Student: The target is the extradiol ring-cleavage dioxygenase LigAB LigA subunit domain-containing protein from Burkholderiaceae.
Target sequence: MAASLDDMALSDEERGKLKALGVSTPFALLSMRRASTEAFDAHIGSARADTIAAQAETLLTDEERDRLSRPAPRLGSLGARLPRKPK
Starting nanobody sequence: QVQLVESGGGLVQAGGSLRLSCAASGLVSRINAMGWFRQAPGKEREFVAAILRDGSTIYADSVKGRFTISRDNSKNTQYLQMNSLKPEDTAVYYCAAVALDPDDPGYFIEYWGQGTQVTVSS

Predicted starting complex, target first:
Amino acid sequence: MAASLDDMALSDEERGKLKALGVSTPFALLSMRRASTEAFDAHIGSARADTIAAQAETLLTDEERDRLSRPAPRLGSLGARLPRKPK
Amino acid sequence: QVQLVESGGGLVQAGGSLRLSCAASGLVSRINAMGWFRQAPGKEREFVAAILRDGSTIYADSVKGRFTISRDNSKNTQYLQMNSLKPEDTAVYYCAAVALDPDDPGYFIEYWGQGTQVTVSS
């Protein structure tokens, strides 16, 4: 059974910020942060973002860990995969 | 899938204004956040602004007070109003969106537009 955000040490403010991002699980949290790191960290706060992500990593199932071990996709307007950052 | 198309870029004098638009199409109901990044020649891409599903907004410090992000949900379009433009705002501006992967629950994918050039002359 997958962990929930209730298994994490989060303030009420932080829970609200994660809800605004559509994040409801430790897996979704890590997926969102990887997809858009700068926006996530600006929203949460960089120091707390690191702490929260580290805690979420400890709560992943082996399947979830495997799903996140693959390179994050980043797609252009035509659906073609893009480099992780523009050159 | 999600497609993003930017418009509104151009050449403007320092102190001027531009409004960028980004129209989203496809599986737009899965979008959790939309925003803008920019990249100037020879520099790394940097975050500019984002608007979340609940309407809350996030800005980079370098643009706070000058740029305003907004969204029209009926048109699936976000806007970046850029006021008090400076030469250092010159960059290619990219629309981006973060959406749930329809094939992998809880997994977010970042989608990108083609970019629109903004040039601010002194």
Every structure and every binding outcome discussed here is computed, not measured. Round one makes three swaps: leucine 52 to tyrosine and aspartate 54 to threonine in CDR2, and isoleucine 109 to threonine in CDR3. How should that variant rank against the starting design?

Tutor: Leu52 touches the target's Ala20, Leu21 and His43, Asp54 touches Ala20, and Ile109 touches Pro73 and Leu75. The variant is predicted to rank below the start, which remains the current lead. The model finds no reliable placement for the new side chains. Threonine 109 is smaller and more polar than isoleucine, perhaps a poorer partner for Pro73 and Leu75, but the three swaps can't be separated.

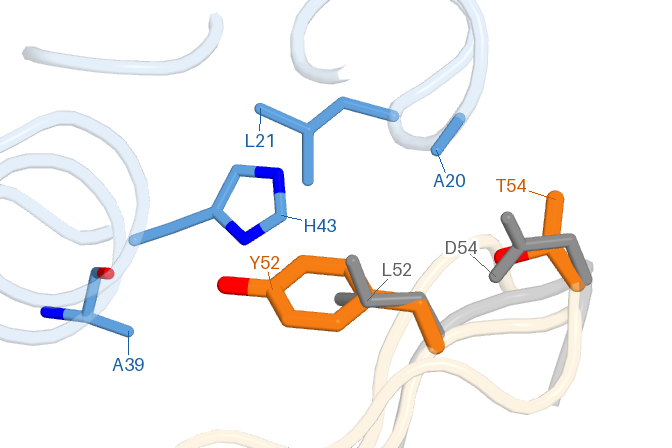
Leucine 52 to tyrosine and aspartate 54 to threonine, old side chains gray and new ones orange, near the target's Ala20, Leu21, Ala39 and His43 in blue. Throughout, dashed lines are the polar contacts of just the one model drawn; a bond that most other predictions lack is treated as absent in the text.

Student: Round two stays in CDR3: glycine 106 to leucine and tyrosine 107 to aspartate. Is the predicted binding weaker than the current lead's, or stronger?

Tutor: Gly106 makes only slight contact with the target's Phe27, Ala28 and Ser31. Tyr107 does much more, lying against Phe27, Arg34, Leu68 and Pro73 and hydrogen-bonding to Arg34. Weaker, most likely, so the lead stands. Again the modelled pose is too uncertain to read contacts from. Aspartate has no aromatic ring to offer Phe27, a plausible part of the predicted loss, though leucine 106 may share the blame.

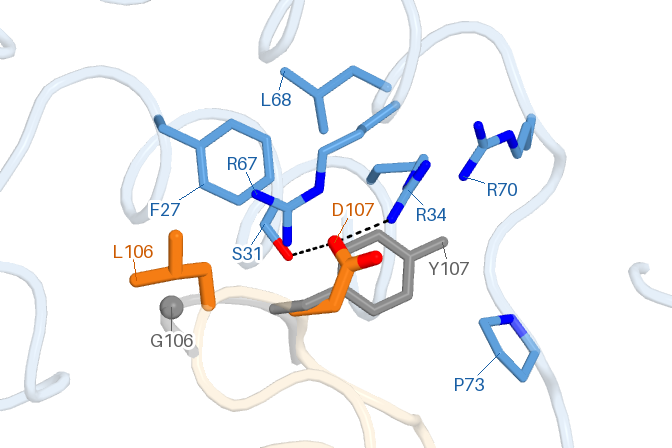
Tyrosine 107 to aspartate and glycine 106 to leucine, near the target's Phe27, Arg34, Arg67, Leu68 and Pro73.

Student: Round three keeps rings at both places: tyrosine 107 to tryptophan and tyrosine 111 to phenylalanine, both in CDR3. Would that compromise the hold on the target?

Tutor: Tyr107 has the contacts just described, and Tyr111 rests on the target's Leu75. Yes, the predictions say the hold is likely compromised, and the lead is unchanged. No dependable pose comes with this variant, so the contacts don't explain why. Tryptophan's extra bulk is one possibility.

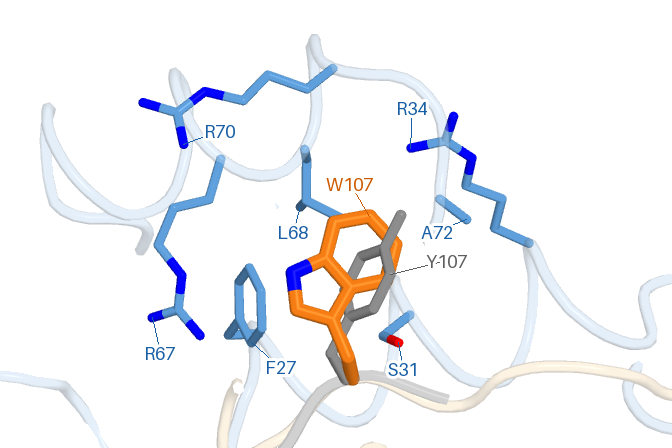
Tyrosine 107 to tryptophan, near the target's Phe27, Arg34, Arg67 and Leu68.

Student: Round four swaps alanine 33 to isoleucine in CDR1, tyrosine 107 to phenylalanine and isoleucine 109 to valine. Where does it rank?

Tutor: Ala33 has no steady contact with the target, while Tyr107 and Ile109 touch what they did before. This one is predicted to rank above the reference, so all three swaps carry forward. Ile33 now meets the target's Leu21 and Met32. Phe107 keeps Phe27 and Leu68 and touches Arg67, but loses the hydrogen bond to Arg34. Val109 keeps only Pro73, and the binder's Gln3 reaches Leu78. The added greasy contact at 33 may help, though nothing isolates it.

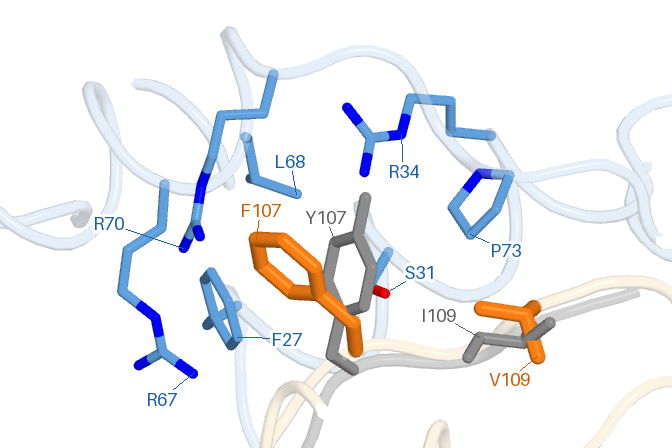
Tyrosine 107 to phenylalanine and isoleucine 109 to valine, near the target's Phe27, Arg34, Arg67, Leu68 and Pro73.

Student: Round five is a single swap, tyrosine 111 to alanine. Stronger or weaker?

Tutor: Tyr111 lies against the target's Leu75. Much weaker, by prediction, and the lead holds. The model no longer places the binder with confidence. Because the swap is alone, the predicted loss belongs to it: alanine is probably too small to replace the ring's contact.

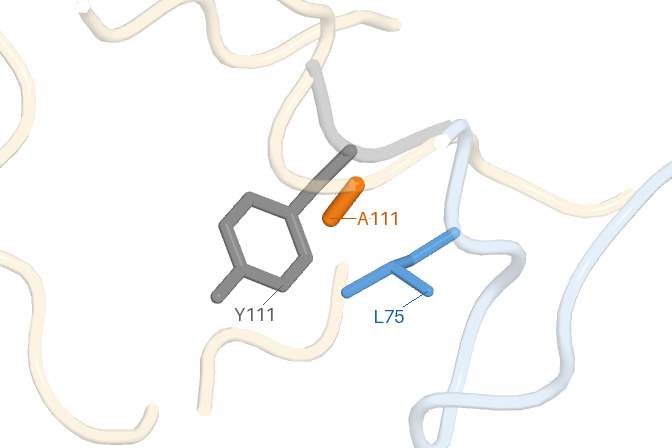
Tyrosine 111 to alanine, laid onto the earlier design's pose, near the target's Leu75.

Student: Round six combines leucine 52 to proline, phenylalanine 108 to valine and tyrosine 111 to phenylalanine. Does the hold suffer?

Tutor: Leu52 and Tyr111 have their earlier contacts. Phe108, in CDR3, touches the target's Ala28, Ser31 and Met32, and its backbone hydrogen-bonds to Ser31. The hold is expected to suffer badly, so nothing is kept. Pro52 loses Ala20, while Phe111 still meets Leu75. Val108 gains Ala35 but loses Ala28 and the backbone bond. Elsewhere, Asn32 gains Leu21, but Gln3 loses Leu78, Pro105 its backbone bond to Arg67, and Phe107 Leu68. Valine is smaller than phenylalanine and probably fills the site less well, though the swaps came together.

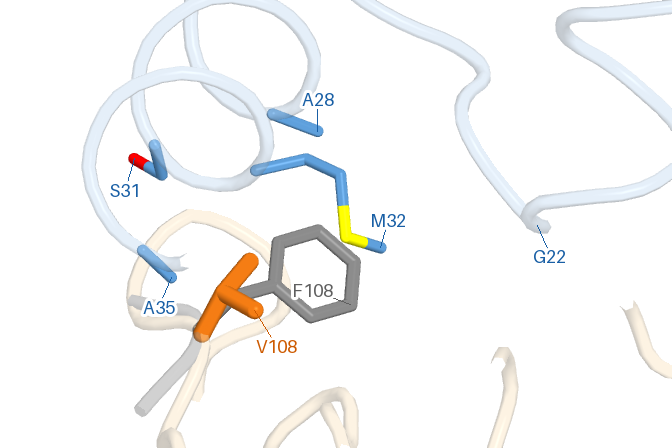
Phenylalanine 108 to valine, near the target's Gly22, Ala28, Ser31, Met32 and Ala35.

Student: Round seven changes only phenylalanine 107 to methionine. How does it rank against the current lead?

Tutor: Phe107 touches the target's Phe27, Arg67 and Leu68. The variant is predicted to rank above it, and Met107 is carried forward. It touches the same three residues, so the contacts don't explain the gain.

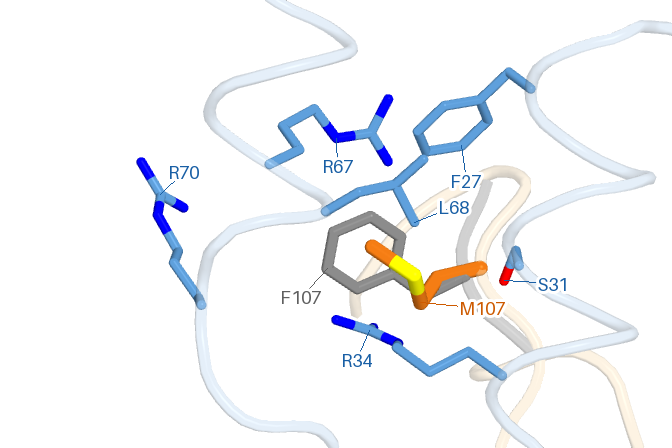
Phenylalanine 107 to methionine, near the target's Phe27, Arg34, Arg67 and Leu68.

Student: Round eight: methionine 107 to tyrosine, valine 109 to isoleucine and glutamate 110 to methionine. Weaker or stronger?

Tutor: Val109 now only grazes the target's Ala35, Pro73 and Leu75. Glu110 hydrogen-bonds to Ser36 and pairs backbone to backbone with Leu75. Weaker, most likely, and the lead stays. Tyr107 regains its bond to Arg34 but loses Arg67, and Ile109 settles on Pro73. Met110 merely touches Ser36, and the binder's Arg45 loses a salt bridge to Glu38. Methionine can't match glutamate's charge or polarity, which may matter here, but no swap can be singled out.

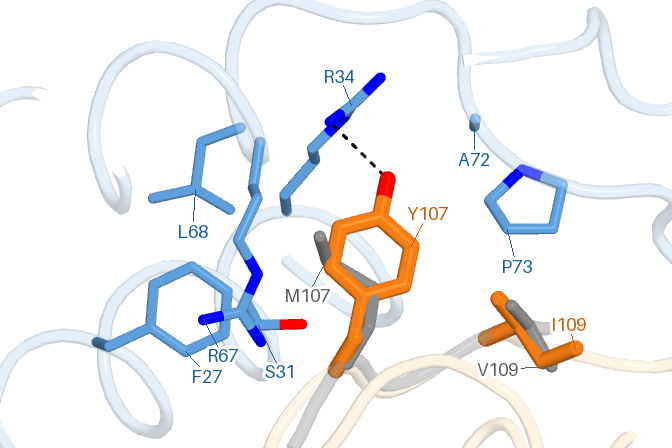
Methionine 107 to tyrosine and valine 109 to isoleucine, near the target's Phe27, Arg34, Arg67, Leu68 and Pro73.

Student: Round nine: leucine 52 to aspartate, valine 109 to leucine and tyrosine 111 to isoleucine. Is the hold compromised?

Tutor: Leu52 still touches the target's Ala20, Leu21 and His43, and Tyr111 still touches Leu75. Yes, that's the likely result, and the lead is unchanged. Asp52 keeps only Ala20, Leu109 meets Leu75, and Ile111 finds no steady contact. Asn32 gains Met32, but Phe47 loses Glu38 and Ala39. A charged aspartate probably suits greasy Leu21 poorly, with the other two swaps as possible contributors.

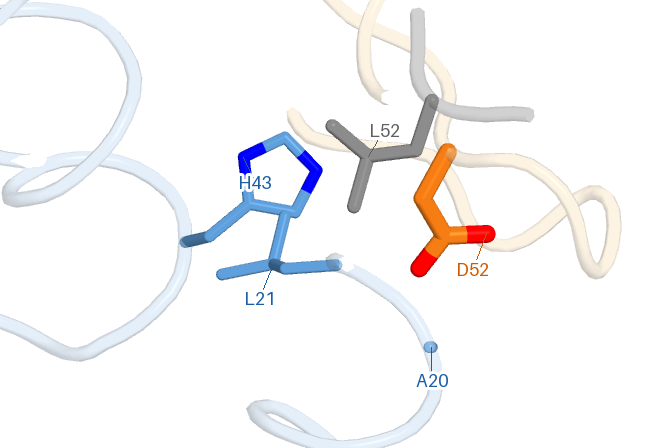
Leucine 52 to aspartate, near the target's Ala20, Leu21 and His43.

Student: Round ten pairs asparagine 32 to tyrosine in CDR1 with methionine 107 to tyrosine. Where does it rank?

Tutor: Asn32's side chain hydrogen-bonds to the backbone of the target's Leu21, and Met107 touches Phe27, Arg67 and Leu68. Above the reference, the predictions say, so both tyrosines are kept. Tyr32 lies on Leu21 and Gly22. Tyr107 touches Phe27 and Pro73 and bonds to Arg34. Ile58, Val98 and Phe108 gain Ala39, Ala35 and Gly22, while Phe37, Arg45 and Phe47 lose contacts with Glu38 or Ala39. Tyr107 also appeared in losing round eight, so it isn't a sure benefit alone; Tyr32's larger surface may contribute.

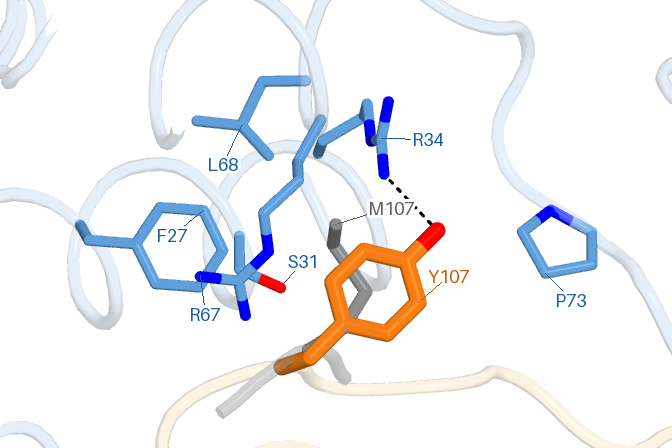
Methionine 107 to tyrosine, near the target's Phe27, Arg34, Arg67, Leu68 and Pro73.

Student: Round eleven is aspartate 104 to glutamate, in CDR3. Stronger or weaker?

Tutor: Asp104 forms a salt bridge with the target's Arg67. Stronger, most likely, and Glu104 joins the lead. The salt bridge remains, Glu104 also lies against Arg67, and Tyr107 now touches and hydrogen-bonds to that arginine. The longer acid probably keeps the charge pairing while adding contact.

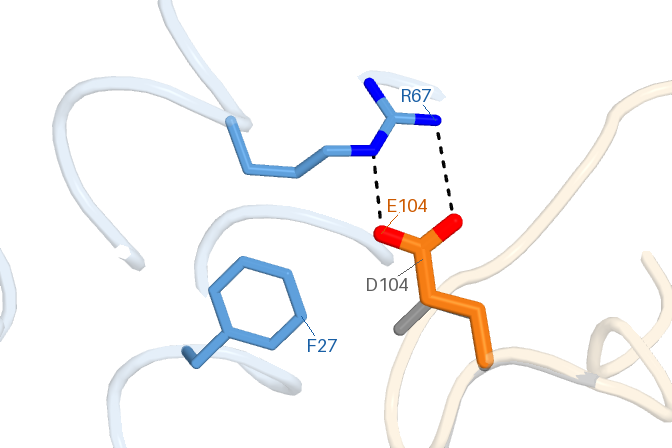
Aspartate 104 to glutamate, near the target's Phe27 and Arg67.

Student: Round twelve: serine 56 to valine in CDR2, and valine 109 to glutamine. Would that loosen the hold?

Tutor: Ser56 only brushes the target's His43, and Val109 touches Pro73 and Leu75. Unlikely; the hold is predicted to tighten, and both swaps carry forward. Val56 makes firmer contact with His43. Gln109's side chain hydrogen-bonds to Pro73's backbone and still touches Leu75. Phe108 gains Val23 and Glu110 gains Ala35, while Gln3 loses Leu78 and Tyr107 loses Pro73. Glutamine's polarity allows a bond valine's side chain can't make, a likely but unisolated advantage.

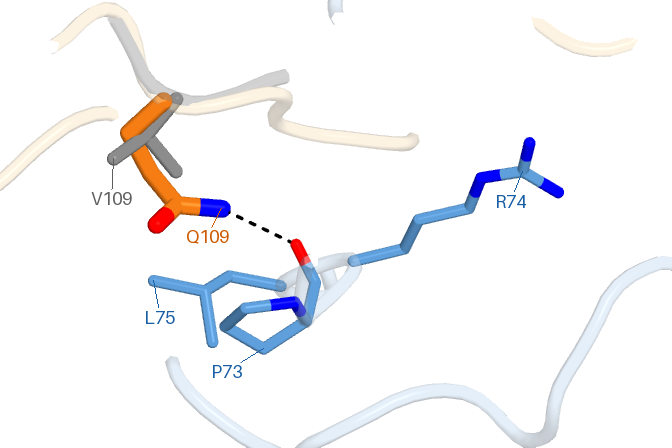
Valine 109 to glutamine, near the target's Pro73, Arg74 and Leu75.

Student: Round thirteen: isoleucine 33 to phenylalanine and phenylalanine 108 to glutamine. How does it rank?

Tutor: Ile33 touches the target's Leu21 and Met32. Phe108 touches Gly22, Val23, Ala28, Ser31 and Met32, with its backbone bond to Ser31. Far below the lead, by prediction, so neither swap stays. No trustworthy pose remains. Polar glutamine is probably a poor substitute for phenylalanine among those mostly greasy neighbours, but Phe33 could also contribute.

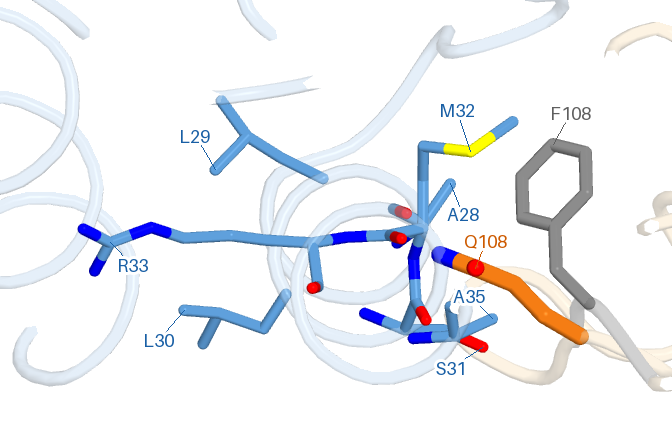
Phenylalanine 108 to glutamine, laid onto the earlier design's pose, near the target's Ala28, Ser31, Met32 and Ala35.

Student: Round fourteen: glutamine 109 to isoleucine and glutamate 110 to leucine. Weaker or stronger?

Tutor: Gln109 has its bond to Pro73 and its contact with Leu75. Glu110 touches the target's Ala35, forms a salt bridge with Arg74 and pairs through its backbone with Leu75. Probably neither; the two are predicted to be roughly equal, and the lead stays. Ile109 meets Pro73, Leu110 makes only faint contact with Ala35 and Leu75, and Tyr107 regains Pro73. Greasy contact may offset the lost polar links.

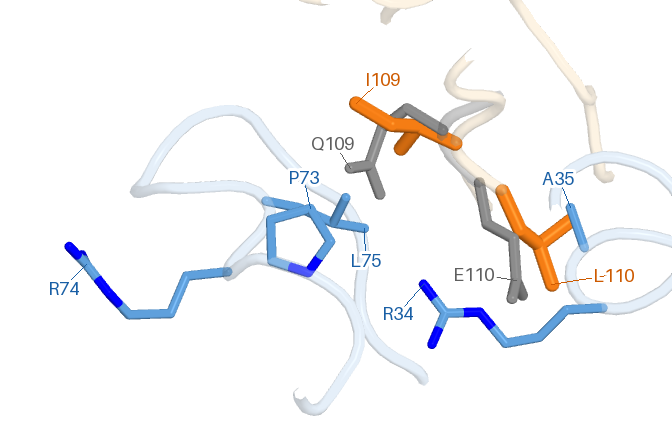
Glutamate 110 to leucine and glutamine 109 to isoleucine, near the target's Arg34, Ala35, Pro73, Arg74 and Leu75.

Student: Round fifteen: tyrosine 32 back to asparagine, with aspartate 54 to tyrosine. Does the hold suffer?

Tutor: Tyr32 lies on the target's Leu21 and Gly22, and Asp54 on Ala20. Yes, severely, according to the predictions, so the lead stands. Asn32 recovers its bond to Leu21's backbone and touches Met32, and Tyr54 still meets Ala20. Tyr107 gains Leu68, but Val56 loses His43 and Phe108 loses Gly22 and Val23. Asparagine offers less surface than tyrosine, perhaps part of the cause, but the pair can't be untangled.

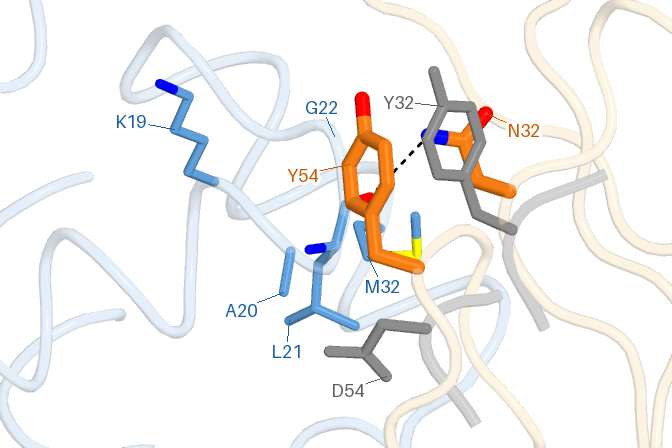
Tyrosine 32 to asparagine and aspartate 54 to tyrosine, near the target's Ala20, Leu21, Gly22 and Met32.

Student: Round sixteen: phenylalanine 108 to leucine, alone. How does it rank?

Tutor: Phe108 has the same five neighbours and backbone bond as in round thirteen. Far below the reference, by prediction, and the lead is unchanged. The model can't settle on a pose. Leucine is greasy too, so the missing aromatic ring is the likely problem.

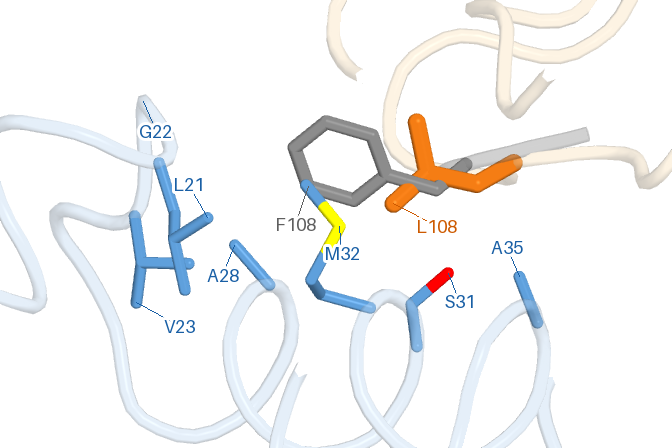
Phenylalanine 108 to leucine, near the target's Gly22, Val23, Ala28, Ser31 and Met32.

Student: Which design comes out best overall?

Tutor: The one from round twelve, predicted to bind far better than the start. It carries Tyr32, Ile33, Val56, Glu104 and Gln109, with position 107 back to its original tyrosine.
Final sequence: QVQLVESGGGLVQAGGSLRLSCAASGLVSRIYIMGWFRQAPGKEREFVAAILRDGVTIYADSVKGRFTISRDNSKNTQYLQMNSLKPEDTAVYYCAAVALDPDEPGYFQEYWGQGTQVTVSS

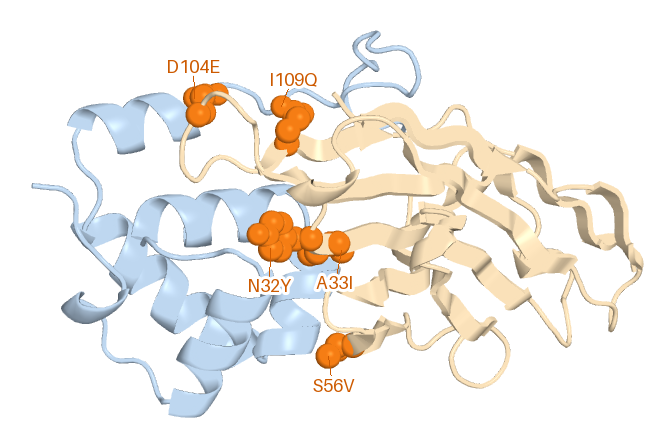
The whole final complex, target pale blue and nanobody pale orange, with the side chains that differ from the start as orange spheres.

Student: So what does this target want from a binder?

Tutor: The predictions favor an aromatic anchor in CDR3. Phe108 sits among Gly22, Val23, Ala28, Ser31 and Met32, and leucine alone costs a great deal there; valine and glutamine also appear only in heavy losses. Tyr111 belongs on Leu75: alanine alone fares far worse, while phenylalanine and isoleucine appear only in losing combinations.

Near Arg67, keep an acid at 104, with glutamate favored over aspartate. Position 107 is more forgiving: tyrosine, phenylalanine and methionine all appear in leads, whereas aspartate and tryptophan appear only in losing combinations.

Around Leu21, Met32 and His43, the best design uses Tyr32, Ile33 and Val56, though each arrived with other swaps. Leu52 is best left alone, since tyrosine, proline and aspartate all came with losses, never tested singly. Asp54 deserves the same caution. At 109 and 110, glutamine with glutamate and isoleucine with leucine come out about level, so that edge seems to accept either polar or greasy pairs.